Maturing a minibinder against a prefoldin subunit from Giardia intestinalis

The target is a prefoldin subunit from Giardia intestinalis, part of a family of chaperones that hold unfolded proteins and pass them on for folding. The binder is a small protein of 75 residues. Every structure here is a model, and every outcome is a predicted change in binding, not one measured in the laboratory.

Target sequence: MEAFVDVRMLGLWASSKAATCTNEISECQDVMHFLLAAEELLLSGKSERKVLVHLGCDVYEPGLCDLNGWIKIHLGAGIVVEMTYAEAKKYLTRRIRDLTDEIDELHKTMADCAALCSN
Starting design: SSERWFDVKFARGGKPAEHPFIPPVRFDLSEERLKELIERARKRGRTKAAAHLERLLEKFRKDPEKLEFYAVDLQ

Structure prediction before any mutation:
Amino acid sequence: MEAFVDVRMLGLWASSKAATCTNEISECQDVMHFLLAAEELLLSGKSERKVLVHLGCDVYEPGLCDLNGWIKIHLGAGIVVEMTYAEAKKYLTRRIRDLTDEIDELHKTMADCAALCSN
Amino acid sequence: SSERWFDVKFARGGKPAEHPFIPPVRFDLSEERLKELIERARKRGRTKAAAHLERLLEKFRKDPEKLEFYAVDLQ
């Protein structure tokens, strides 16, 4: 008896992986929005951005975010890298592109699985 | 003199993120400021907030470098 490839399980796996990639893109886009807003403020001559720091129990303190400082980016698997805002923008742009390409390949896998299950 | 650089995670929408980021945020947090916030919460009848801030003050006294905060995006 030959081993069967369970195309329904492969399709479900691809769908789950695509959802994970989609969530990571959303997180990268949130950071990109922050970086783009910082870039606009820098072009207008500002060097700091006002933020609220949450201390818990709905208690907040005003804080200042340095627009020219270093940002720590979590790459996953416990790896953290410090980079400039410009380096972070470049990294995230490439990461979003790579994730988008992976999602496209996963959607092709899902379509192939769906076609095989109809037969 | 009491200002510190803290690792402040940036979380839009208040959800945990798998890939959080930490921008360089400076804010004024000191034992004196925490005591002021505790007293203010007590005067306003915010007993849960006051108790939380008392615990935060204890953590601040023991090891301020272990404190973690997050920022809320104003824009």
């Amino acid at each position: 008896m030959e081993a069967f490839v369970d195309v329904r399980m492969l399709g479900l796996w691809a769908s789950s992986k695509a959802a994970t990639c989609t969530n990571e893109i959303s997180e990268c886009q949130d950071v990109m929005h922050f970086l783009l807003a910082a870039e606009e403020l820098l072009l207008s001559g500002k060097s700091e951005r006002k933020v609220l720091v949450h201390l818990g129990c709905d208690v907040y303190e005003p804080g200042l975010c340095d627009l020219n400082g270093w940002i720590k980016i979590h790459l996953g698997a416990g790896i953290v890298v410090e980079m400039t805002y410009a380096e972070a923008k470049k990294y995230l742009t490439r990461r979003i592109r790579d994730l988008t390409d992976e999602i496209d390949e996963l959607h092709k896998t899902m379509a192939d699985c769906a076609a095989l299950c109809s037969n | 003199s009491s200002e510190r650089w803290f690792d402040v995670k940036f979380a839009r929408g208040g959800k945990p993120a798998e890939h959080p980021f930490i921008p360089p945020v400076r804010f004024d947090l000191s034992e004196e400021r925490l005591k002021e916030l505790i007293e203010r919460a007590r005067k306003r009848g915010r007993t849960k907030a006051a108790a939380h801030l008392e615990r935060l003050l204890e953590k601040f006294r023991k090891d301020p470098e272990k404190l973690e905060f997050y920022a809320v995006d104003l824009q």

The site poses a mixed chemical problem. One part is greasy: the target's Val31 and Phe34 on a helix, Val51, Val53, Cys65 and Ile71 on strands, and Trp70 in a loop. Charge is scattered around it, negative at Glu27, Asp30, Glu61 and Asp66, positive at Arg49, Lys50 and Lys72. A binder has to bury nonpolar side chains against the first group while giving the second suitable partners. The starting design meets the site largely with a long loop, roughly residues 7 to 24, followed by a strand, and its modelled contacts include Phe10 on Phe34 and a salt bridge from Asp7 to Lys72. This is the first working design. Each mutant below is compared with the working design of the moment, which changes only when a mutant is predicted to do better.

For the binder carrying Ala11 to Ser, the association with the target is predicted to be favored over the working design. Residue 11 lies in the binder's long loop, and neither the old alanine nor the new serine makes a steady contact with the target. Elsewhere, the binder's Pro24 now reaches the target's Cys65 and Val25 reaches Gly63. Those shifts are small, and the contacts do not really explain the gain. Ser11 is carried forward into the new working design.

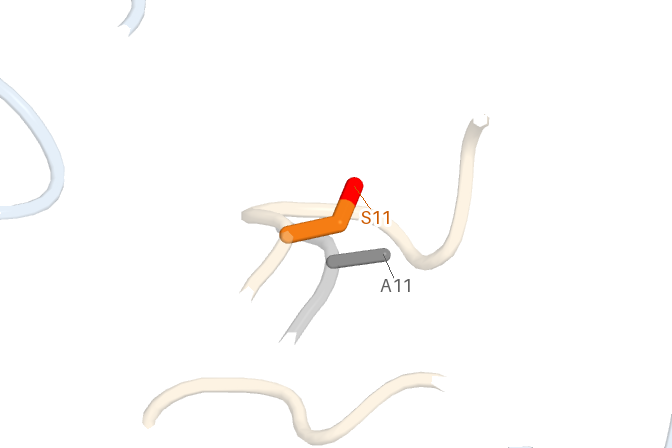
Ala11 (gray) to Ser (orange) in the binder's loop, with no target residue close enough to be drawn. Each close-up shows one of several predicted models, with close polar atoms joined by dashes; the text goes by what most predictions agree on, which may be fewer bonds.

If Pro24 to Glu is applied to the binder, predicted binding goes down by a large margin. Pro24 sits at the end of the loop, nestled against the target's Cys65, Asp66, Gly69, Trp70, Ile71 and Tyr85, with a backbone hydrogen bond to Asp66. Glu24 loses that bond and keeps only slight contact with the area. A likely reason is that a charged side chain is a poor substitute for a nonpolar one here, all the more so near the negative Asp66. The working design keeps its proline.

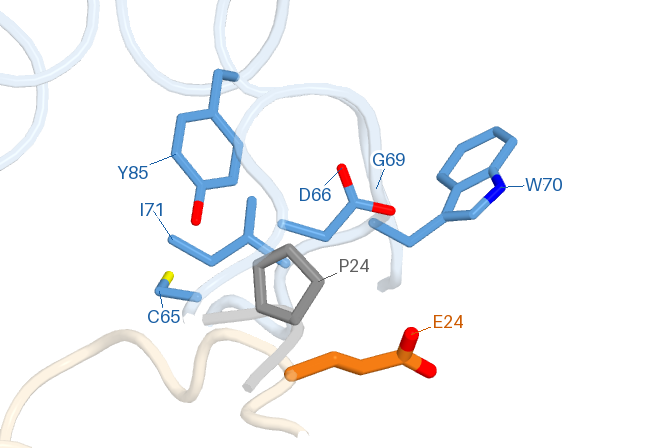
Pro24 to Glu, beside the target's Cys65, Asp66, Gly69, Trp70, Ile71 and Tyr85.

When Phe10 to Leu is introduced into the working design, binding to the target is predicted to be much weakened. Phe10, another loop residue, lies against the target's Asp30, Val31 and Phe34. Leu10 is also nonpolar but holds on to Phe34 alone. The probable cause is the loss of a broad aromatic ring, which covers more of this helix than leucine can. The mutation is not kept.

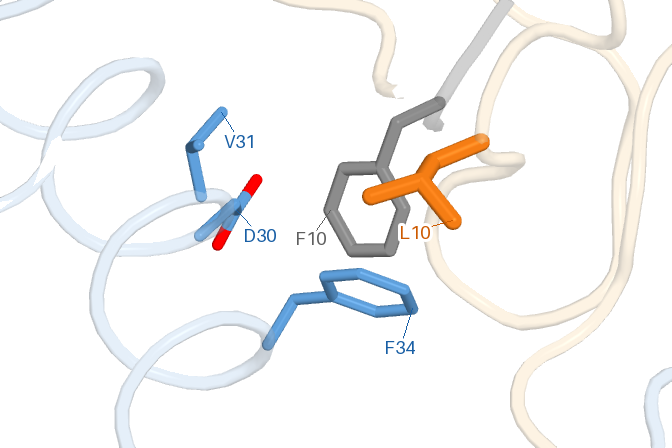
Phe10 to Leu, beside the target's Asp30, Val31 and Phe34.

In the variant with Pro20 to Phe, Pro24 to Glu and Ala71 to Met, the binder's hold on the target is predicted to be weaker. Phe20, in the loop, simply repeats what Pro20 did: contact with the target's His74 and a backbone hydrogen bond to it. Met71, on a binder strand, gains contact with Phe34 and Val51. Glu24 again gives up the close fit of proline around Trp70. That loss may outweigh the gain at 71, though the three mutations cannot be separated here. The working design is unchanged.

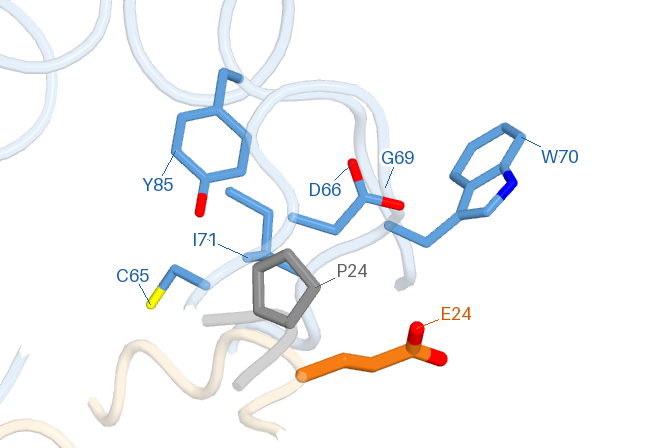
Pro24 to Glu in the mutant that also carries Phe20 and Met71, beside the target's Cys65, Asp66, Gly69, Trp70, Ile71 and Tyr85.

Effect on predicted affinity, Glu18 to Val with Pro24 to Glu and Val72 to Phe: detrimental. In the loop, Val18 settles against the target's Glu27 and its backbone bonds to that residue, where Glu18 made only light contact. Phe72, on a strand, keeps the contacts of Val72 with Leu52 and Tyr60. Glu24 retains the backbone bond to Asp66 and touches Trp70, but its negative charge now lies near that of Asp66. Such repulsion may contribute, although the mutant does not isolate it. None of the three is carried forward.

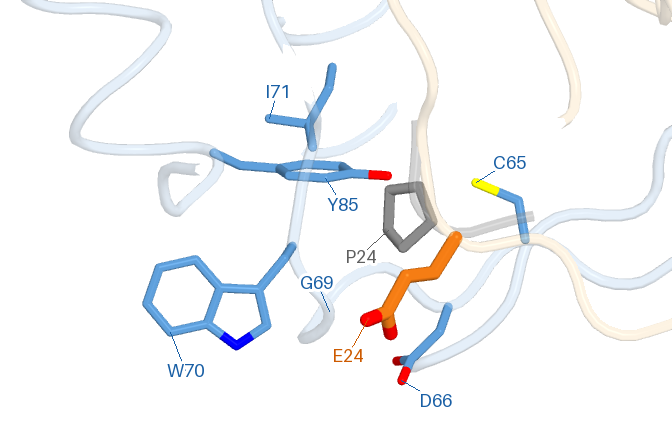
Pro24 to Glu in the mutant that also carries Val18 and Phe72, beside the target's Cys65, Asp66, Gly69, Trp70, Ile71 and Tyr85.

For the binder carrying His19 to Ala, the association with the target is predicted to be strongly disfavored relative to the working design. In the loop, the His19 side chain hydrogen-bonds to the backbone of the target's His74 and rests on Leu75. Ala19 has only a faint contact with His74. It is too small to reach as far and has no polar group to offer, which probably accounts for part of the drop. The binder's Phe10 also loses Asp30 and Val31. Histidine stays.

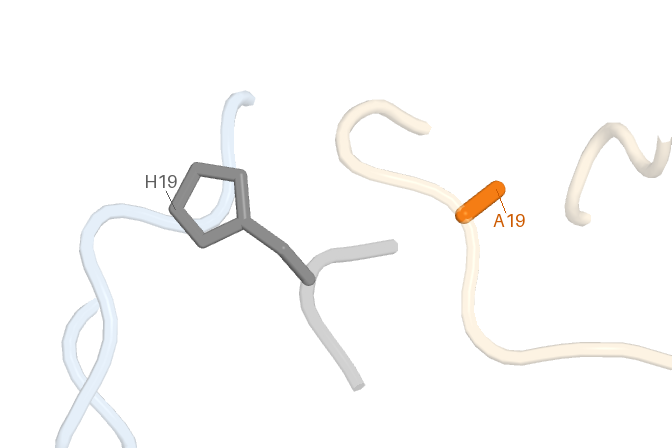
His19 to Ala, with the old binder laid onto the new pose and no target residue close enough to be drawn.

If Ala17 to Val is applied to the binder, predicted binding goes down. Ala17 is a loop residue grazing the target's Glu27, and the larger Val17 makes fuller contact with the same residue. On contacts alone this should help or do nothing, so they do not explain the result. It is a useful reminder that more contact does not guarantee a better prediction. The alanine remains.

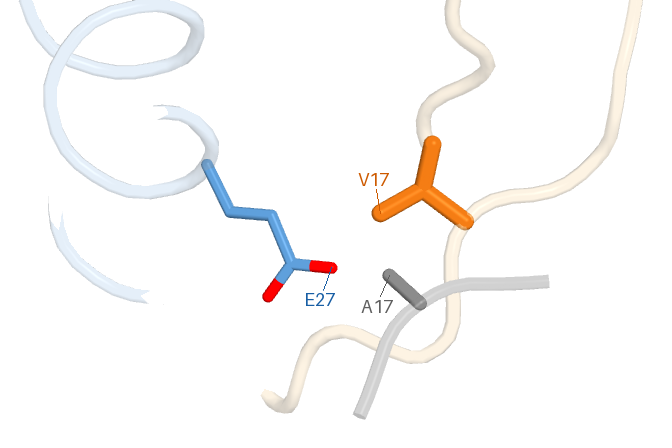
Ala17 to Val, beside the target's Glu27.

When Asp7 to Ser is introduced into the working design, binding to the target is predicted to be weakened. Asp7, early in the loop, forms a salt bridge with the target's Lys72. Ser7 is shorter and uncharged, and it makes no steady contact. Losing the opposite charge beside the lysine is the likely reason. Asp7 is retained.

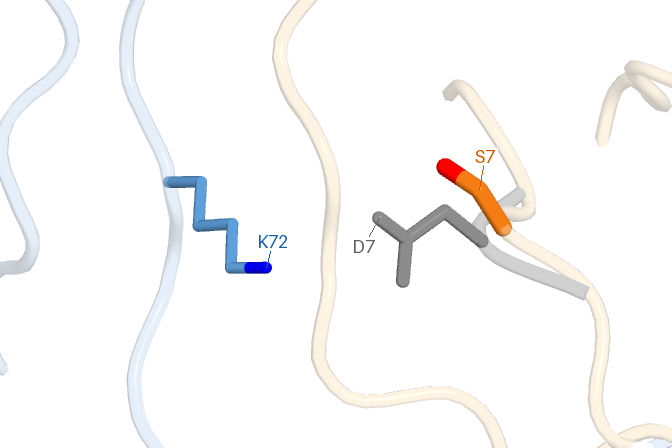
Asp7 to Ser, beside the target's Lys72.

In the variant with Asp7 to Gln, Pro16 to Gly and His19 to Asn, the binder's hold on the target is predicted to be weaker. All three residues are in the loop. Gln7 is polar but uncharged, and it merely brushes Lys72 where Asp7 formed a salt bridge. Gly16 drops the light touch of Pro16 on Glu27. Asn19 loses the side-chain bond to the backbone of His74 and the contact with Leu75. The losses at 7 and 19 both plausibly matter, but their shares are unknown. The working design stands.

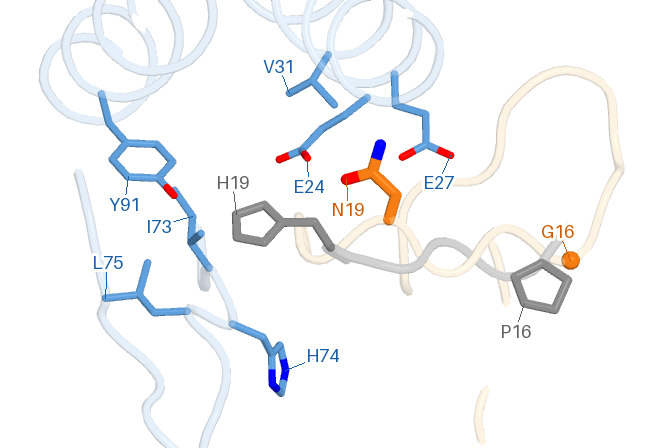
Pro16 to Gly and His19 to Asn, beside the target's Glu24, Glu27, Val31, Ile73, His74, Leu75 and Tyr91.

Effect on predicted affinity, Phe69 to Tyr: detrimental. Phe69 is a loop residue lying on the target's Val53 and Leu55. Tyr69 keeps Leu55 but loses Val53. The added hydroxyl is polar, which may suit this greasy patch less well. Two binder prolines also lose contacts, Pro23 with Phe34 and Pro24 with Cys65. The phenylalanine is kept.

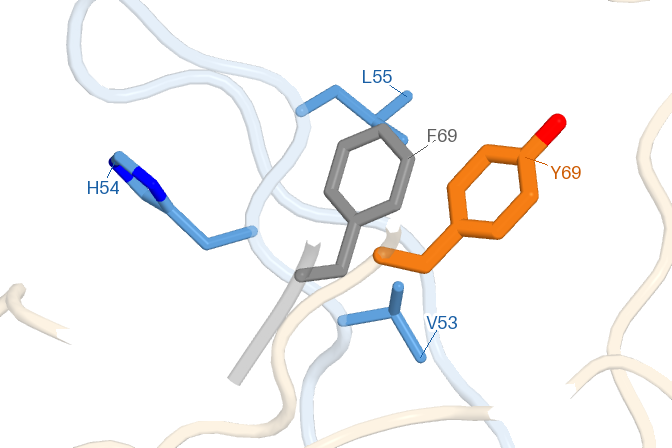
Phe69 to Tyr, beside the target's Val53, His54 and Leu55.

For the binder carrying Pro24 to Gly, the association with the target is predicted to be disfavored relative to the working design. Gly24 makes a backbone hydrogen bond to Trp70, in place of the one Pro24 has with Asp66, but the proline ring's contacts around Cys65, Trp70 and Tyr85 are gone. Glycine carries no charge, so repulsion cannot be the cause here; the missing nonpolar surface probably is. Proline stays at 24.

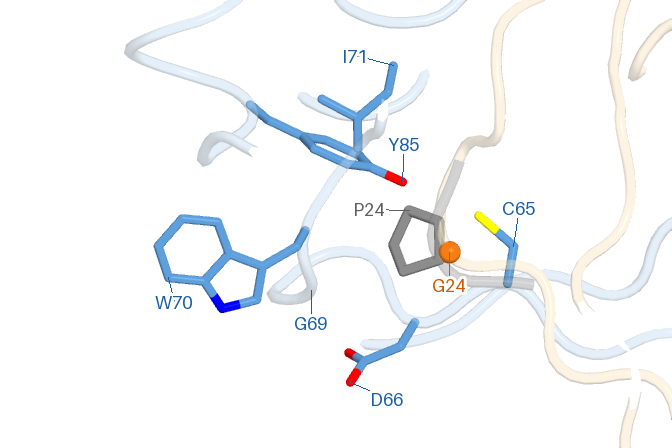
Pro24 to Gly, beside the target's Cys65, Asp66, Gly69, Trp70, Ile71 and Tyr85.

If His19 to Thr is applied to the binder, predicted binding goes down by a large margin. Threonine has a polar hydroxyl, yet Thr19 finds no steady contact, and the histidine's links to His74 and Leu75 disappear. Its smaller size is the likely problem. New contacts elsewhere, Phe27 with Leu55 and Arg33 with Glu61, do not make up the difference. The working design keeps His19.

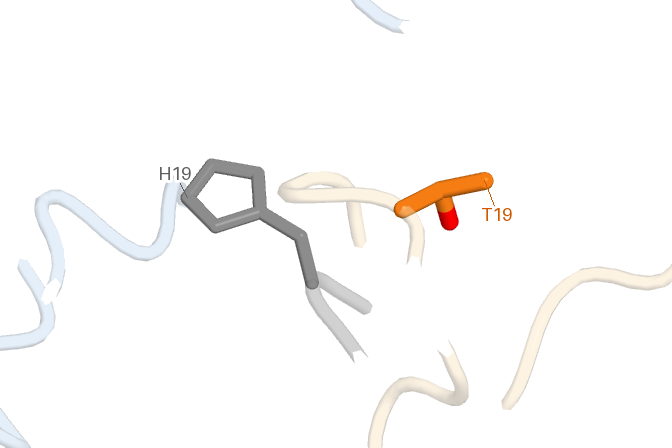
His19 to Thr, with the old binder laid onto the new pose and no target residue close enough to be drawn.

When His19 to Ala, Ile22 to Ala and Leu74 to Glu are introduced together into the working design, binding to the target is predicted to be much weakened. Ala19 again leaves His74 and Leu75 largely uncovered. Ala22, also in the loop, keeps the backbone bond to Lys72 but loses the side-chain contacts with Lys72 and His74. Glu74, near the binder's end, trades Val51 for Lys50, a residue of opposite charge. The two shortened side chains may drive the drop, though nothing here separates them from Glu74. No mutation is kept.

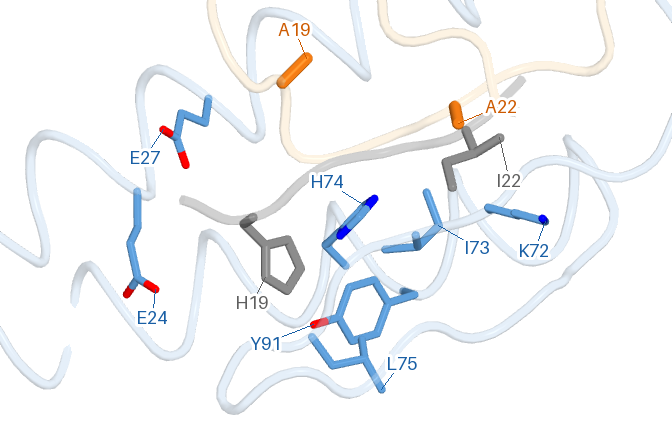
His19 to Ala and Ile22 to Ala, beside the target's Glu24, Glu27, Lys72, Ile73, His74, Leu75 and Tyr91.

In the variant with Asp7 to Arg, Phe10 to Ile and Gly14 to Ser, the binder's hold on the target is predicted to be far weaker. Arg7 places a positive charge near the target's positive Lys72, replacing a salt bridge with likely repulsion. Ile10 keeps Phe34 but not Asp30 or Val31, as Leu10 did. Residue 14 touches nothing before or after. The mutations at 7 and 10 are both plausible culprits, and the mutant cannot apportion the loss. The working design is unchanged.

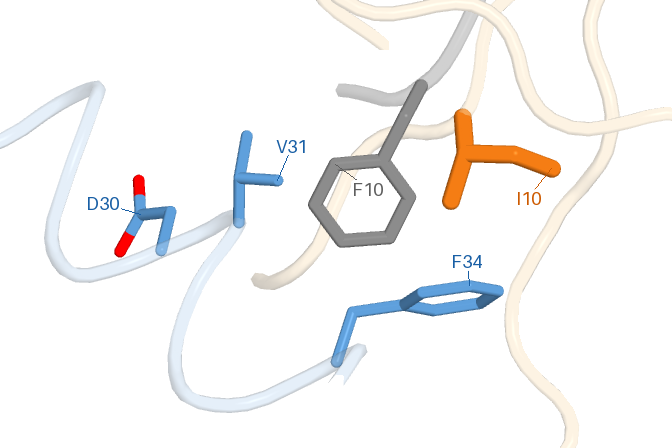
Phe10 to Ile, beside the target's Asp30, Val31 and Phe34.

Effect on predicted affinity, Ala71 to Ile: none expected. Ala71 sits on a binder strand and only skims the target's Leu52 and Val53. Ile71 makes firmer contact with Phe34 and Val51. Greasy meets greasy, so the swap is at least compatible, but the contacts do not say why the gain fails to show. With no predicted advantage, alanine stays in the working design.

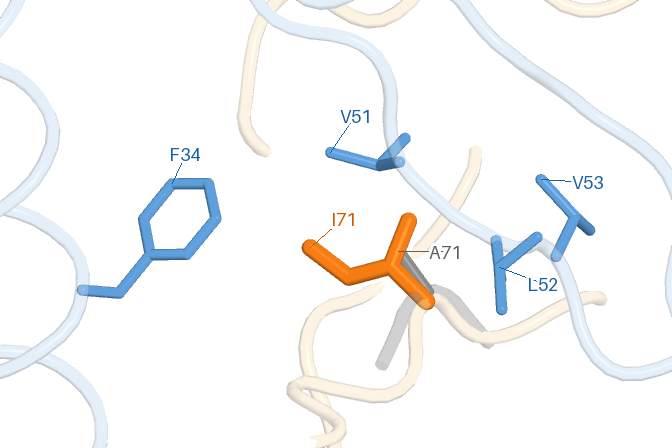
Ala71 to Ile, beside the target's Phe34, Val51, Leu52 and Val53.

For the binder carrying Asp7 to Tyr, Pro20 to Phe and Leu74 to Glu, the association with the target is predicted to be favored over the working design. Tyr7 gives up the salt bridge but lies against Lys72 and hydrogen-bonds to Glu82. Phe20 now reaches the nonpolar group of Val31, Ile73, Tyr91 and Leu92, and Glu74 meets the positive Lys50. There are costs, including the salt bridge from the binder's Arg12 to Asp30. Phe20's new greasy contacts offer a likely reason for the gain, but the three mutations are not tested apart. All three are carried forward, joining Ser11.

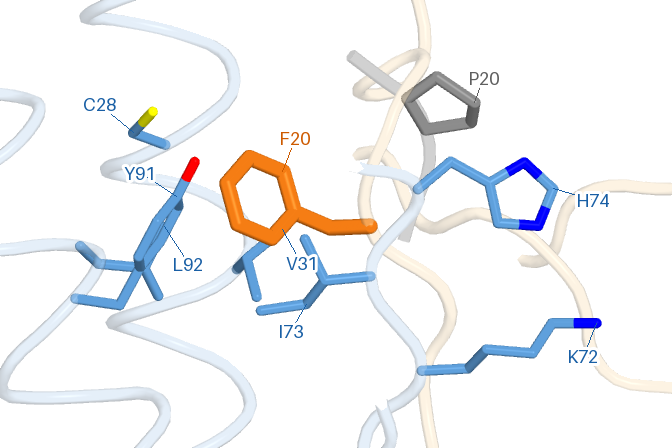
Pro20 to Phe, beside the target's Cys28, Val31, Lys72, Ile73, His74, Tyr91 and Leu92.

If His19 to Ala, Pro24 to Glu and Asp73 to Val are applied to the binder, predicted binding goes down by a large margin. In this working design His19 and His74 are joined backbone to backbone, and Ala19 loses that bond. Glu24 swaps its backbone bond to Asp66 for contacts with Trp70. Val73, in a loop, touches Phe34 and Arg49 but cannot keep Asp73's salt bridge with Arg49. The lost charge pair probably adds to the damage, in a share that cannot be told. The working design holds.

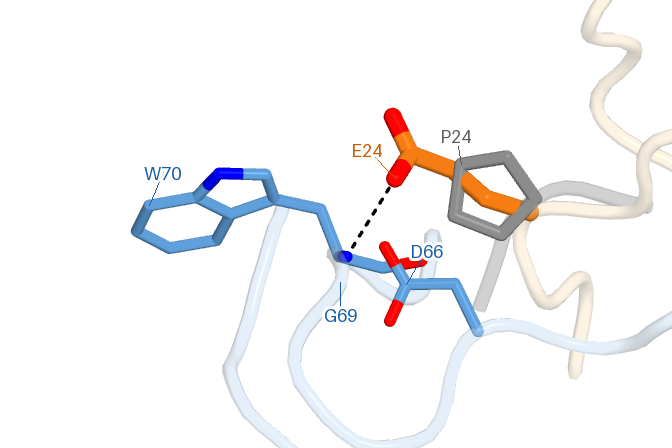
Pro24 to Glu in the mutant that also carries Ala19 and Val73, beside the target's Asp66, Gly69 and Trp70.

When Lys15 to Asn, Phe20 to Trp and Phe27 to Trp are introduced into the working design, binding to the target is predicted to be much weakened. Asn15 loses a light touch on Glu27. Trp20 keeps Val31 and Leu92 but leaves Ile73 and Tyr91. Trp27, on a strand, loses Val53 and Glu61 and only grazes Pro62 and Gly63. Tryptophan's bulk may fit poorly at one or both sites, which the mutant leaves open. Both phenylalanines stay.

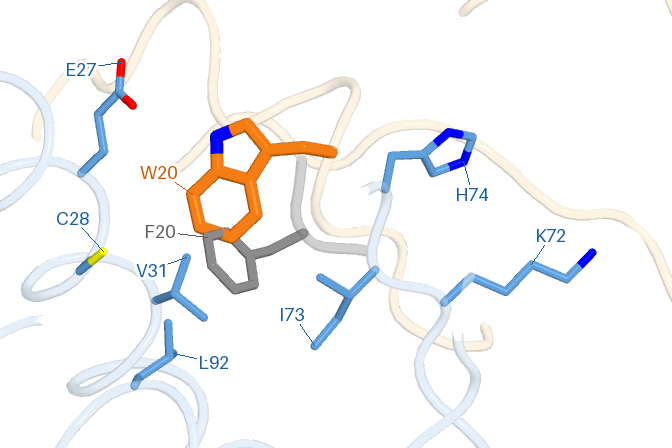
Phe20 to Trp, beside the target's Glu27, Cys28, Val31, Lys72, Ile73, His74 and Leu92.

In the Pro24 to Glu variant of the current working design, the binder's hold on the target is predicted to be far weaker. Here Pro24 contributes mainly a backbone bond to Asp66. Glu24 loses it, while bonding to Trp70 and lying against it. Phe10 also lets go of Asp30. The contacts do not account for so large a drop, but its direction matches the earlier working design. The proline is kept.

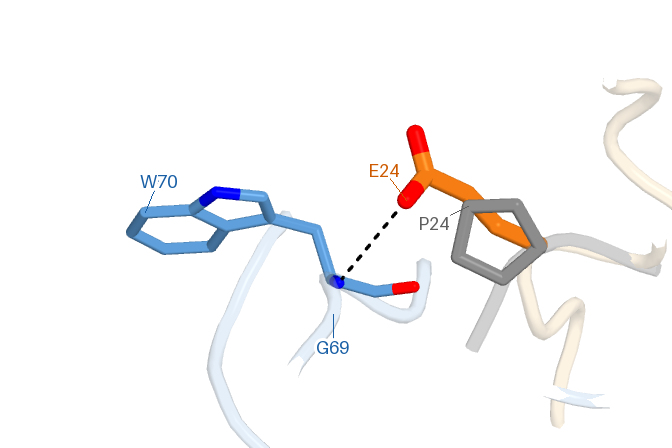
Pro24 to Glu, beside the target's Gly69 and Trp70.

The best design overall is therefore the mutant that joined Tyr7, Phe20 and Glu74 to Ser11. It is predicted to bind far better than the starting design.

Final design: SSERWFYVKFSRGGKPAEHFFIPPVRFDLSEERLKELIERARKRGRTKAAAHLERLLEKFRKDPEKLEFYAVDEQ

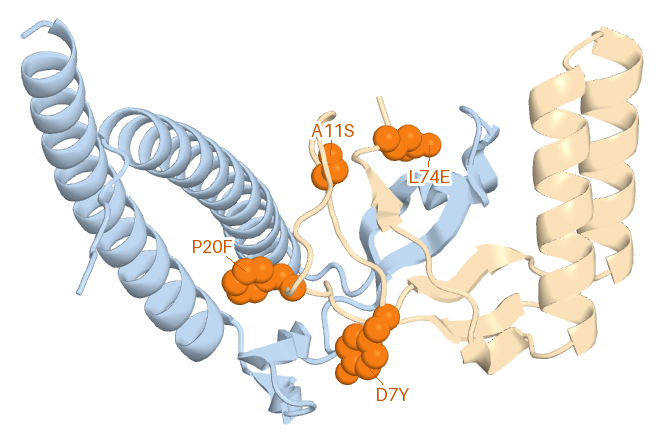
The whole final complex, with the target in pale blue, the binder in pale orange and the side chains that differ from the start as orange spheres.

What this target wants, as far as the predictions show, is a loop that is nonpolar in the right places and carefully matched in charge at its edges. Position 10 favors phenylalanine against Phe34 and its neighbors; leucine does poorly alone, and isoleucine does poorly in company. Position 24 favors proline: glutamate fails in both working designs and glycine fails too, so neither charge nor a bare backbone suits it. Position 19 favors histidine, since alanine and threonine each cost a great deal alone, and asparagine appears only in a weaker combination.

Position 7 faces Lys72. Aspartate suits it, serine does not, and arginine should probably be avoided because it brings like charge together. Tyrosine is a promising alternative, though it was tested only alongside Phe20 and Glu74. Phenylalanine at 20 looks useful when it reaches Val31, Ile73, Tyr91 and Leu92, but it did not do so in its first mutant, and tryptophan is no proven improvement. Position 69 prefers phenylalanine to tyrosine.

At the edges, Asp73 pairs with Arg49 and Glu74 lies against Lys50, so negative side chains make chemical sense there, though neither position was tested alone. Position 71 tolerates isoleucine without predicted benefit, and position 17 is better left as alanine. Overall, the predictions favor keeping the nonpolar anchors, matching charge with opposite charge, and not counting on added contact alone to strengthen binding.